Student: The target is the sulfur carrier protein ThiS: MESQPEHTVWVNGTATSSGPGMSVAELVREMSDRQTGIAVAVNQSVLTRDEWAATILTAGDRVEIVGAVQGG

The starting nanobody is: QVQLQESGGGLVQAGGSLRLSCAVSGSTSGIIELDWYRQAPGKQRELVASLFGGDDTEYADSVKGRFTITRDNAKNTVYLQMNSLKPEDTAVYYCHALQLELGGRLSLYDYWGQGTQVTVSS

In silico complex, binder last:
């Protein structure tokens, strides 16, 4: 059975190619200038930073990556 | 609003230990990460230790094995235990929190304490 080498996921509403088996951690590394001070949700479920490496993207996943703004 | 107040800094000889504390108060629901940063004169602020996802931690390579971040939920306090201190650990240490708010859109806020000076003499 042939598998496609790339998937389409949505990152902050924009279609993005991901490789097969790409983790959320890898996506963050490619899409974000920083690895701290951010939060990630996949399909409206927020991931803690310890979950990023273990969470594998699936075609059609909706990923939100948000950076912190100063509170108060 | 989240308020952070550091304490425990001071002067210590190389090889010594200090424990920094950060009192966390205010509207604290939604905090997903608590961190210690430091800034030495003339250098950029750098991440030292992070606490997230229950009990998960990460450390800068320069402090691994010497520093430990912990939390006491009953006291709403985060600690940085610093052992085997070196002169290059001299810096202002800052407590930092990330707070997530889910109000229609995913929003992330950060908060900083005022900092506490740690000076390690040779």
């Amino acid at each position: 059975m042939e598998s496609q080498p790339e998937h389409t996921v949505w990152v902050n509403g924009t279609a993005t190619s991901s490789g097969p088996g790409m983790s959320v951690a890898e996506l963050v590394r490619e899409m974000s200038d920083r690895q701290t001070g951010i939060a990630v949700a996949v399909n409206q479920s927020v991931l803690t930073r310890d979950e990023w490496a273990a969470t594998i993207l699936t075609a059609g996943d909706r990923v939100e990556i948000v950076g912190a703004v100063q509170g108060g | 609003q989240v308020q952070l107040q550091e304490s425990g800094g001071g002067l210590v000889q190389a090889g010594g230990s200090l424990r920094l504390s950060c009192a966390v108060s205010g509207s604290t629901s939604g905090i997903i990460e608590l961190d210690w940063y430091r800034q030495a004169p003339g250098k950029q602020r750098e991440l030292v230790a992070s606490l997230f996802g229950g009990d998960d931690t990460e450390y800068a390579d320069s402090v691994k094995g010497r520093f430990t971040i912990t939390r006491d939920n009953a006291k709403n306090t985060v600690y940085l235990q610093m052992n085997s201190l070196k002169p290059e650990d001299t810096a202002v240490y800052y407590c930092h929190a990330l707070q997530l708010e889910l109000g229609g859109r995913l929003s992330l806020y950060d908060y900083w304490g005022q900092g506490t000076q740690v000076t390690v003499s040779s």

Tutor: Every structure and binding effect here is computed, not measured.

Student: The first step is Leu108→Phe in CDR3. What does that leucine touch, and what happens?

Tutor: It rests against the target's Ile38, Ala39, Gly67 and Ala68, and pairs its backbone with Val69. Computed binding goes down sharply. The variant has no reliable pose, so I can only infer that the ring is too bulky here. The starting design remains the parent, on which the next step builds.

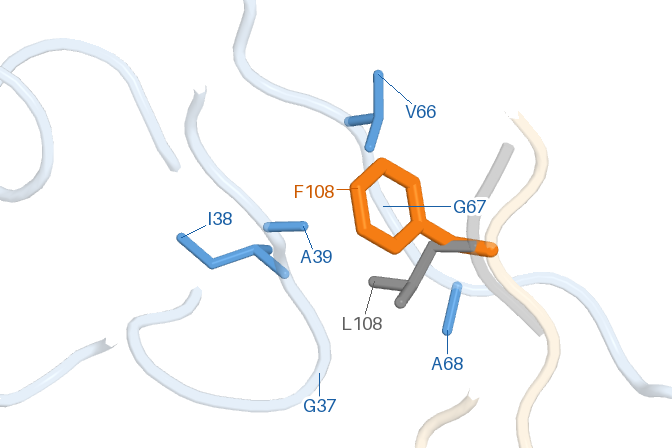
Leu108→Phe overlaid on the parent's pose, with the old side chain gray, the new one orange, and target residues including Ile38, Ala39 and Ala68 blue. Each close-up shows one of several predicted models, with close polar atoms joined by dashes; the text counts only contacts that most of the models share.

Student: What about Leu100→Ala, where CDR3 meets the target's Val46?

Tutor: It ranks higher and becomes the parent. Alanine still reaches Val46, but the binder shifts: its Ile32 meets target Ala39, and its Glu33 touches target Thr36 and hydrogen-bonds to the Gly37 backbone. Binder Glu33 and Ser50 give up their bonds to target Arg49. The shorter side chain may let the nanobody settle more comfortably.

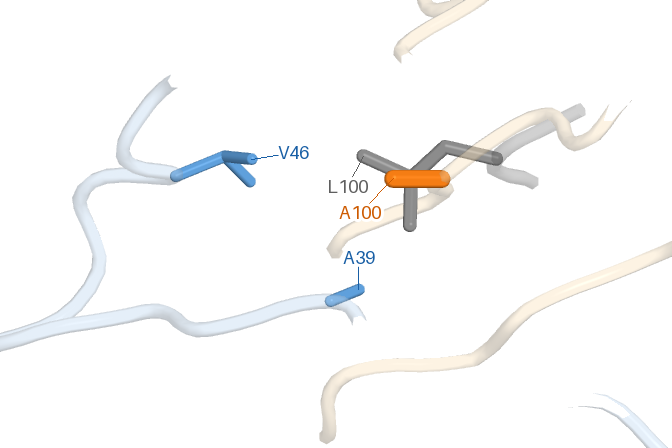
Leu100→Ala beside target Ala39 and Val46.

Student: And Arg105→His/Asp110→Asn?

Tutor: These CDR3 residues only graze the target, at Glu64 and Val69 respectively. Predicted binding is essentially unchanged, and the parent stays. His105 remains marginal and Asn110 has no lasting contact, so neither charge seems important in this pose.

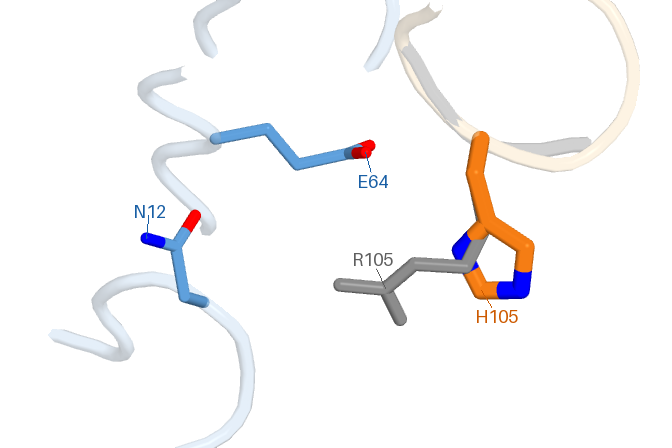
Arg105→His near target Asn12 and Glu64.

Student: Leu98 in CDR3 lies against the target's Gly37 and Ala68. How does Leu98→Gln do?

Tutor: The predicted effect is negative. Glutamine merely brushes Gly37, and binder Glu33 leaves target Thr36 and Gly37 to pair with Arg49 again. A polar amide probably replaces leucine's nonpolar packing poorly.

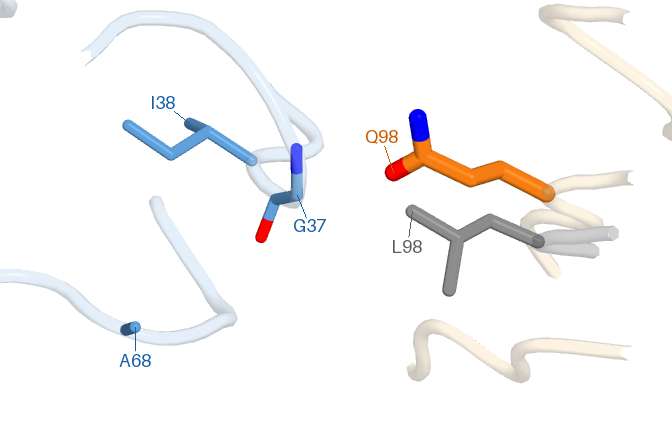
Leu98→Gln with target Gly37, Ile38 and Ala68.

Student: What comes of Ile32→Thr/Leu98→Pro?

Tutor: Ile32 in CDR1 covers target Ala39, while Leu98 meets target Gly37 and Ala68. The pair ranks far lower, and no dependable pose emerges. Proline could distort the base of CDR3, and threonine offers less nonpolar surface, but their effects cannot be separated.

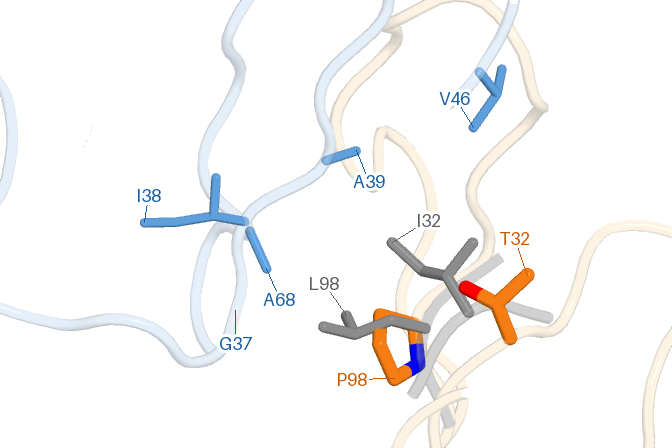
Ile32→Thr/Leu98→Pro overlaid on the parent's pose, near target Gly37, Ala39 and Ala68.

Student: In CDR2, Ser50 skims target Thr36, and Phe52 leans on both Thr36 and Arg49. What does Ser50→Lys/Phe52→Leu do?

Tutor: Predicted binding is reduced. Both new residues contact Thr36, but position 52 loses Arg49, as does the binder's Glu58, which forms a salt bridge with it in the parent. Removing the ring and adding a positive charge nearby may both make this surface less welcoming to arginine.

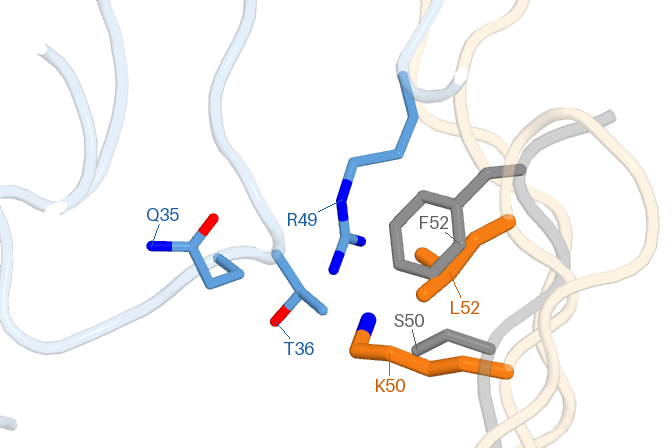
Ser50→Lys/Phe52→Leu beside target Gln35, Thr36 and Arg49.

Student: How about Leu106→Arg in CDR3?

Tutor: That leucine nestles among the target's strand residues Ala39, Val40, Ala41, Glu64 and Val66, with a backbone hydrogen bond to Glu64. The substitution is strongly disfavored by the calculation, and the binder cannot be placed with confidence. This largely nonpolar patch probably resists burying a long, charged side chain, even with Glu64 close by.

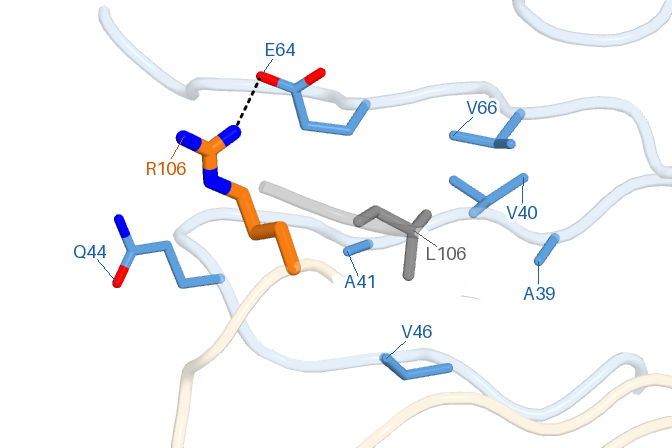
Leu106→Arg among target Ala39, Ala41, Glu64 and Val66.

Student: Next is Leu102→Glu/Arg105→Lys. Where do those sit?

Tutor: Leu102 in CDR3 rests on target Gln44 and Val46, and Arg105 hardly reaches target Glu64. Computed binding goes down. Those contacts persist, but Glu102 brings a negative charge near Glu64. Repulsion is a plausible cause, though the lysine may contribute.

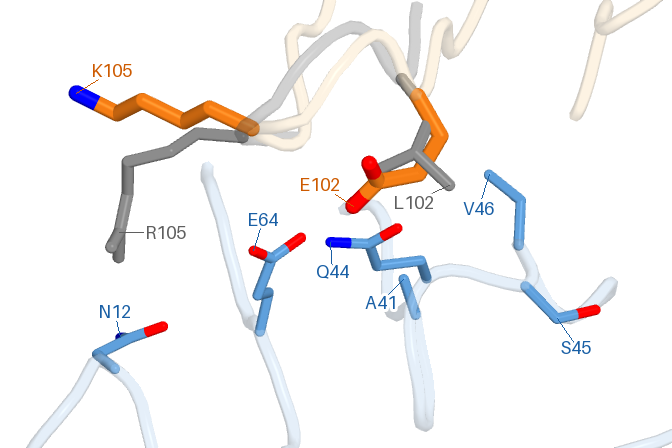
Leu102→Glu/Arg105→Lys near target Gln44, Val46 and Glu64.

Student: And Ser50→Asp/Leu98→Val, replacing the light touch on target Thr36 and the packing against Gly37 and Ala68?

Tutor: It ranks lower. The binder's new Asp50 forms a salt bridge with target Arg49, but its Asp56 loses one, and Val98 keeps Gly37 without reaching Ala68. The design seems to trade one charge pair for another while giving up packing.

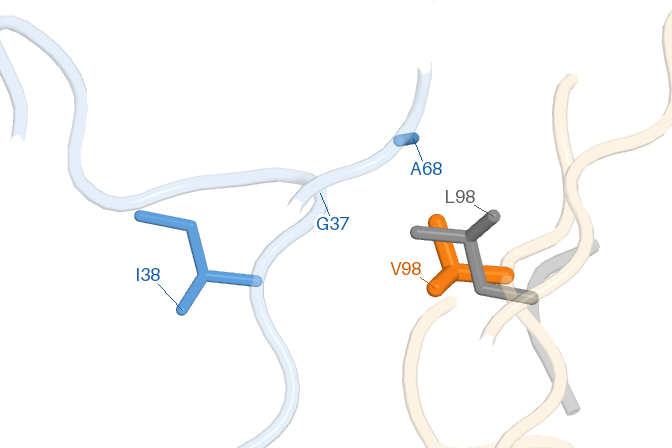
Leu98→Val with target Gly37, Ile38 and Ala68.

Student: What happens with Leu106→Tyr/Leu108→Ile?

Tutor: Together these leucines cover the target strands at Ile38 to Ala41 and around Val66. Predicted binding is greatly reduced, with no trustworthy pose to inspect. Tyrosine's bulk or isoleucine's branching next to the backbone might spoil a close fit.

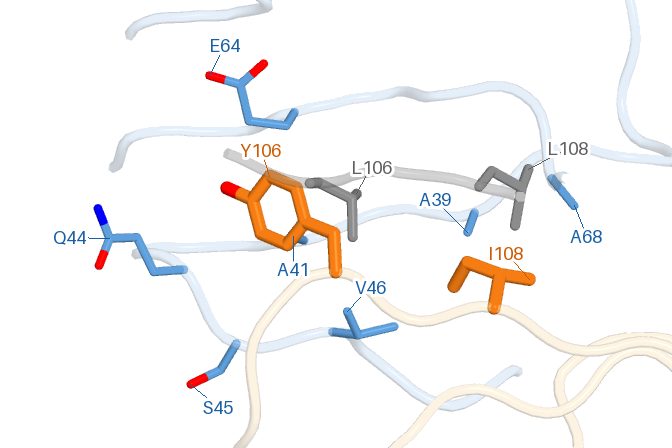
Leu106→Tyr/Leu108→Ile near target Ala39, Ala41, Glu64 and Ala68.

Student: Leu102→Ala/Asp110→His alters the leucine on target Gln44 and Val46 and the aspartate grazing Val69. What is the result?

Tutor: The predicted effect is strongly negative. Ala102 scarcely reaches its partners, His110 makes no stable contact, and binder Asp56 loses its salt bridge to target Arg49. Lost packing at 102 may matter, but this step does not isolate it.

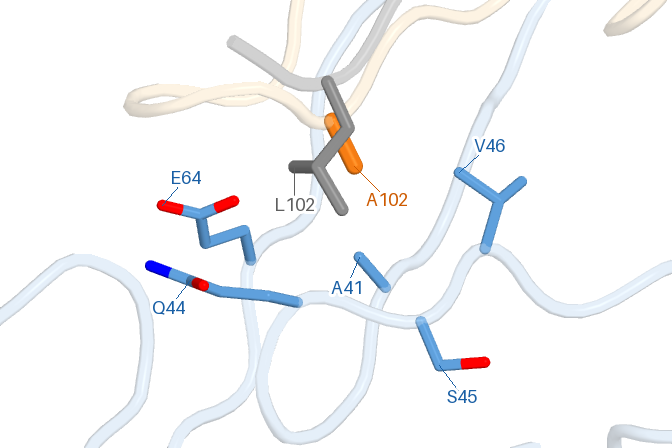
Leu102→Ala beside target Gln44 and Val46.

Student: What about Leu102→Ile/Leu108→Gly?

Tutor: Leu102 sits on target Gln44 and Val46, and Leu108 on target Ile38, Ala39 and Val66 to Ala68. Computed binding goes up, making this the new parent. Ile102 keeps both partners, while Gly108 exchanges side-chain packing for a backbone hydrogen bond to target Val69. The pose shifts: binder Ile32 moves from target Ala39 to Val46, and binder Glu33 and Ser50 regain target Arg49. Removing the side chain may let the backbones approach, although either substitution could supply the gain.

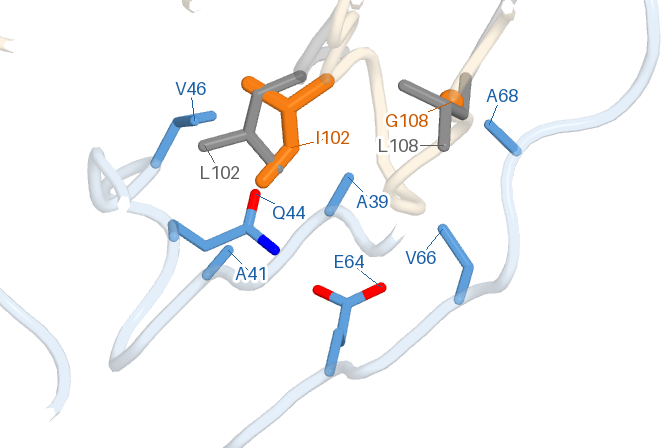
Leu102→Ile/Leu108→Gly with target Ala39, Gln44, Val46 and Ala68.

Student: In CDR2, Gly53 just brushes target Thr48 and Asp50, and Asp55 has no consistent partner. How does Gly53→Lys/Asp55→Gly fare?

Tutor: Predicted binding is improved, and both substitutions carry forward. Lys53 only grazes Thr48, and Gly55 stays free. Binder Phe52 gains Thr48, while binder Asp56 and Leu98 lose their packing on target Asp50 and Gly37, respectively. Direct contacts explain little, but a less negative loop may suit the acidic Asp50.

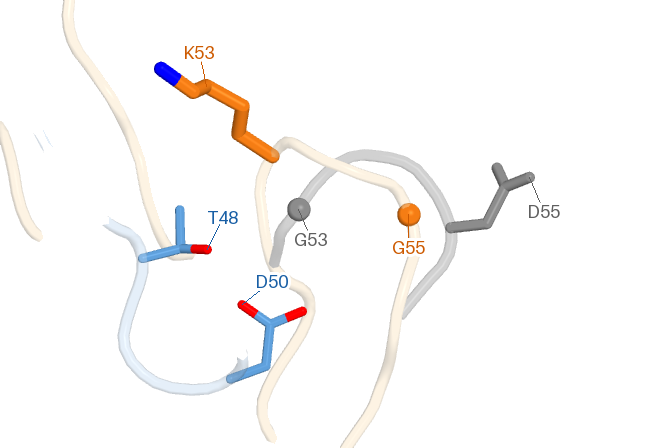
Gly53→Lys/Asp55→Gly near target Thr48 and Asp50.

Student: And Leu98→Tyr/Leu106→Ile?

Tutor: Leu98 now only skims target Ile38 and Ala68, while Leu106 still occupies its strand patch. The variant ranks far lower. Tyr98 packs widely and hydrogen-bonds to the target backbone at Gly37, Val66 and Gly67. However, Ile106 loses target Ala41 and the hydrogen bond to Glu64, and binder Glu33 and Ser50 release target Arg49. The new contacts apparently cannot repay what is disturbed.

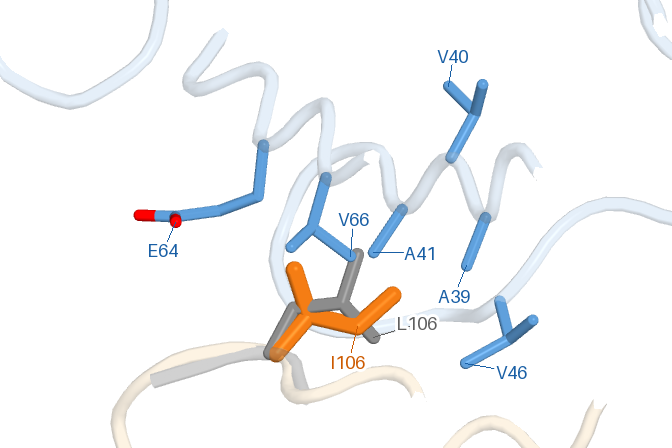
Leu106→Ile among target Ala39, Ala41, Glu64 and Val66.

Student: Binder Phe52 lies across target Thr48, Arg49 and Asp50. What does Phe52→Val do?

Tutor: It is disfavored by the calculation. Valine keeps only Asp50, which binder Asp56 now touches too. The broad ring probably covers this stretch in a way a small branched side chain cannot.

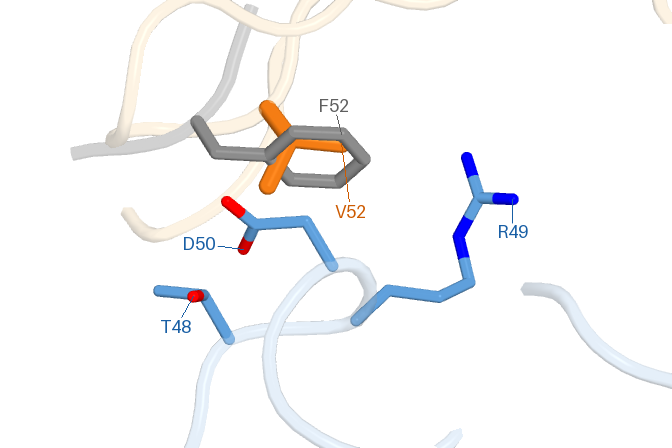
Phe52→Val with target Thr48, Arg49 and Asp50.

Student: How about Gly104→Trp/Arg105→Lys in CDR3?

Tutor: Gly104 makes a backbone hydrogen bond to target Gln44, and Arg105 is at the fringe of target Glu64. Computed binding stays about level, so the parent is kept. Trp104 loses that bond and only brushes Gln44, while Lys105 remains peripheral. This part of the loop appears tolerant.

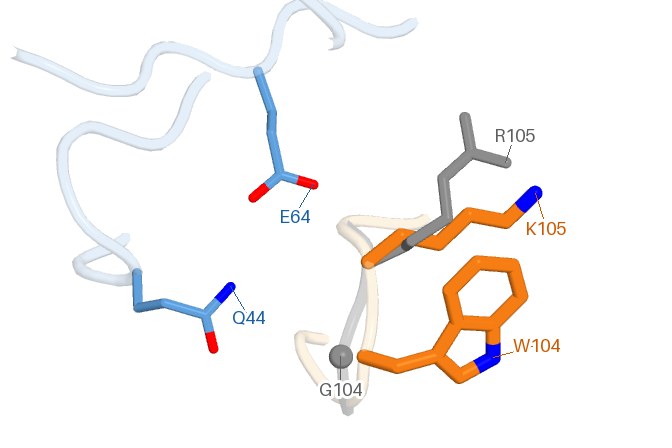
Gly104→Trp/Arg105→Lys near target Gln44 and Glu64.

Student: Gly104→Tyr/Tyr109→Met changes that same glycine and a tyrosine resting on target Val69 and Gly71. What follows?

Tutor: Predicted binding is reduced. Tyr104 hardly contacts Gln44, and Met109 keeps Val69 but loses Gly71. Since a large ring at 104 is tolerated in the previous step, losing Tyr109 is the likelier cause, though that is unproven.

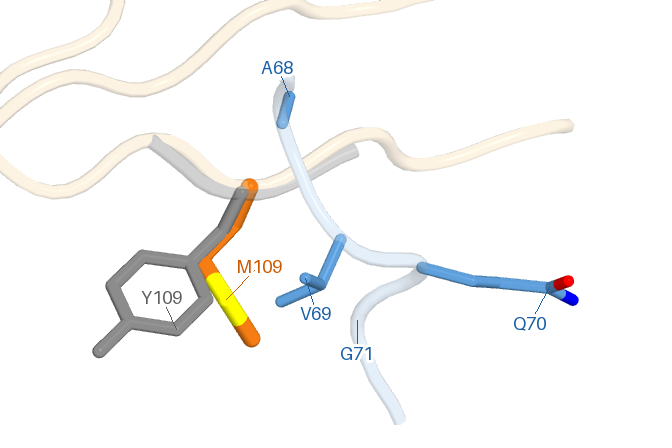
Tyr109→Met beside target Ala68, Val69, Gln70 and Gly71.

Student: Which design is best overall?

Tutor: The one carrying Gly53→Lys/Asp55→Gly/Leu100→Ala/Leu102→Ile/Leu108→Gly. It ranks far higher than the start, and its interface is predicted with confidence: QVQLQESGGGLVQAGGSLRLSCAVSGSTSGIIELDWYRQAPGKQRELVASLFKGGDTEYADSVKGRFTITRDNAKNTVYLQMNSLKPEDTAVYYCHALQAEIGGRLSGYDYWGQGTQVTVSS

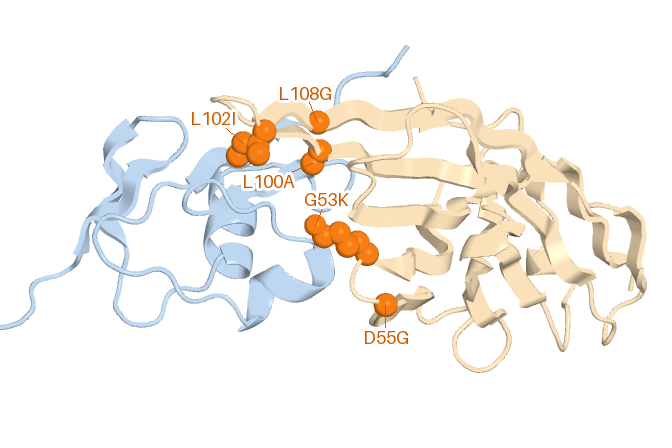
The final complex, with the target pale blue, the binder pale orange, and side chains that differ from the start as orange spheres.

Student: So what does this target want from a binder?

Tutor: The predictions favor leucine at binder position 106, on the target strands around Ala39, Ala41 and Val66, with leucine or isoleucine at 102 covering target Gln44 and Val46. Alanine is preferred to leucine at 100.

Along the target's tail, they favor backbone pairing: binder Gly108, introduced together with Ile102, bonds to Val69, and binder Asp110 to Val69 and Gly71, with the binder's Tyr109 and Tyr111 rings alongside. Around target Arg49, they favor the binder's Glu33 and Glu58 as salt-bridge partners, Ser50 for a hydrogen bond and an aromatic Phe52, with less negative charge at 53 to 55.

They argue against arginine at 106, phenylalanine at 108, glutamine at 98 and valine at 52. Paired substitutions also cast doubt on an acidic or very small residue at 102, and on other replacements for Leu98, Leu106 or Tyr109. Extra contacts alone do not ensure better predicted binding, and a smaller side chain can be favored when the rest of the interface fits around it.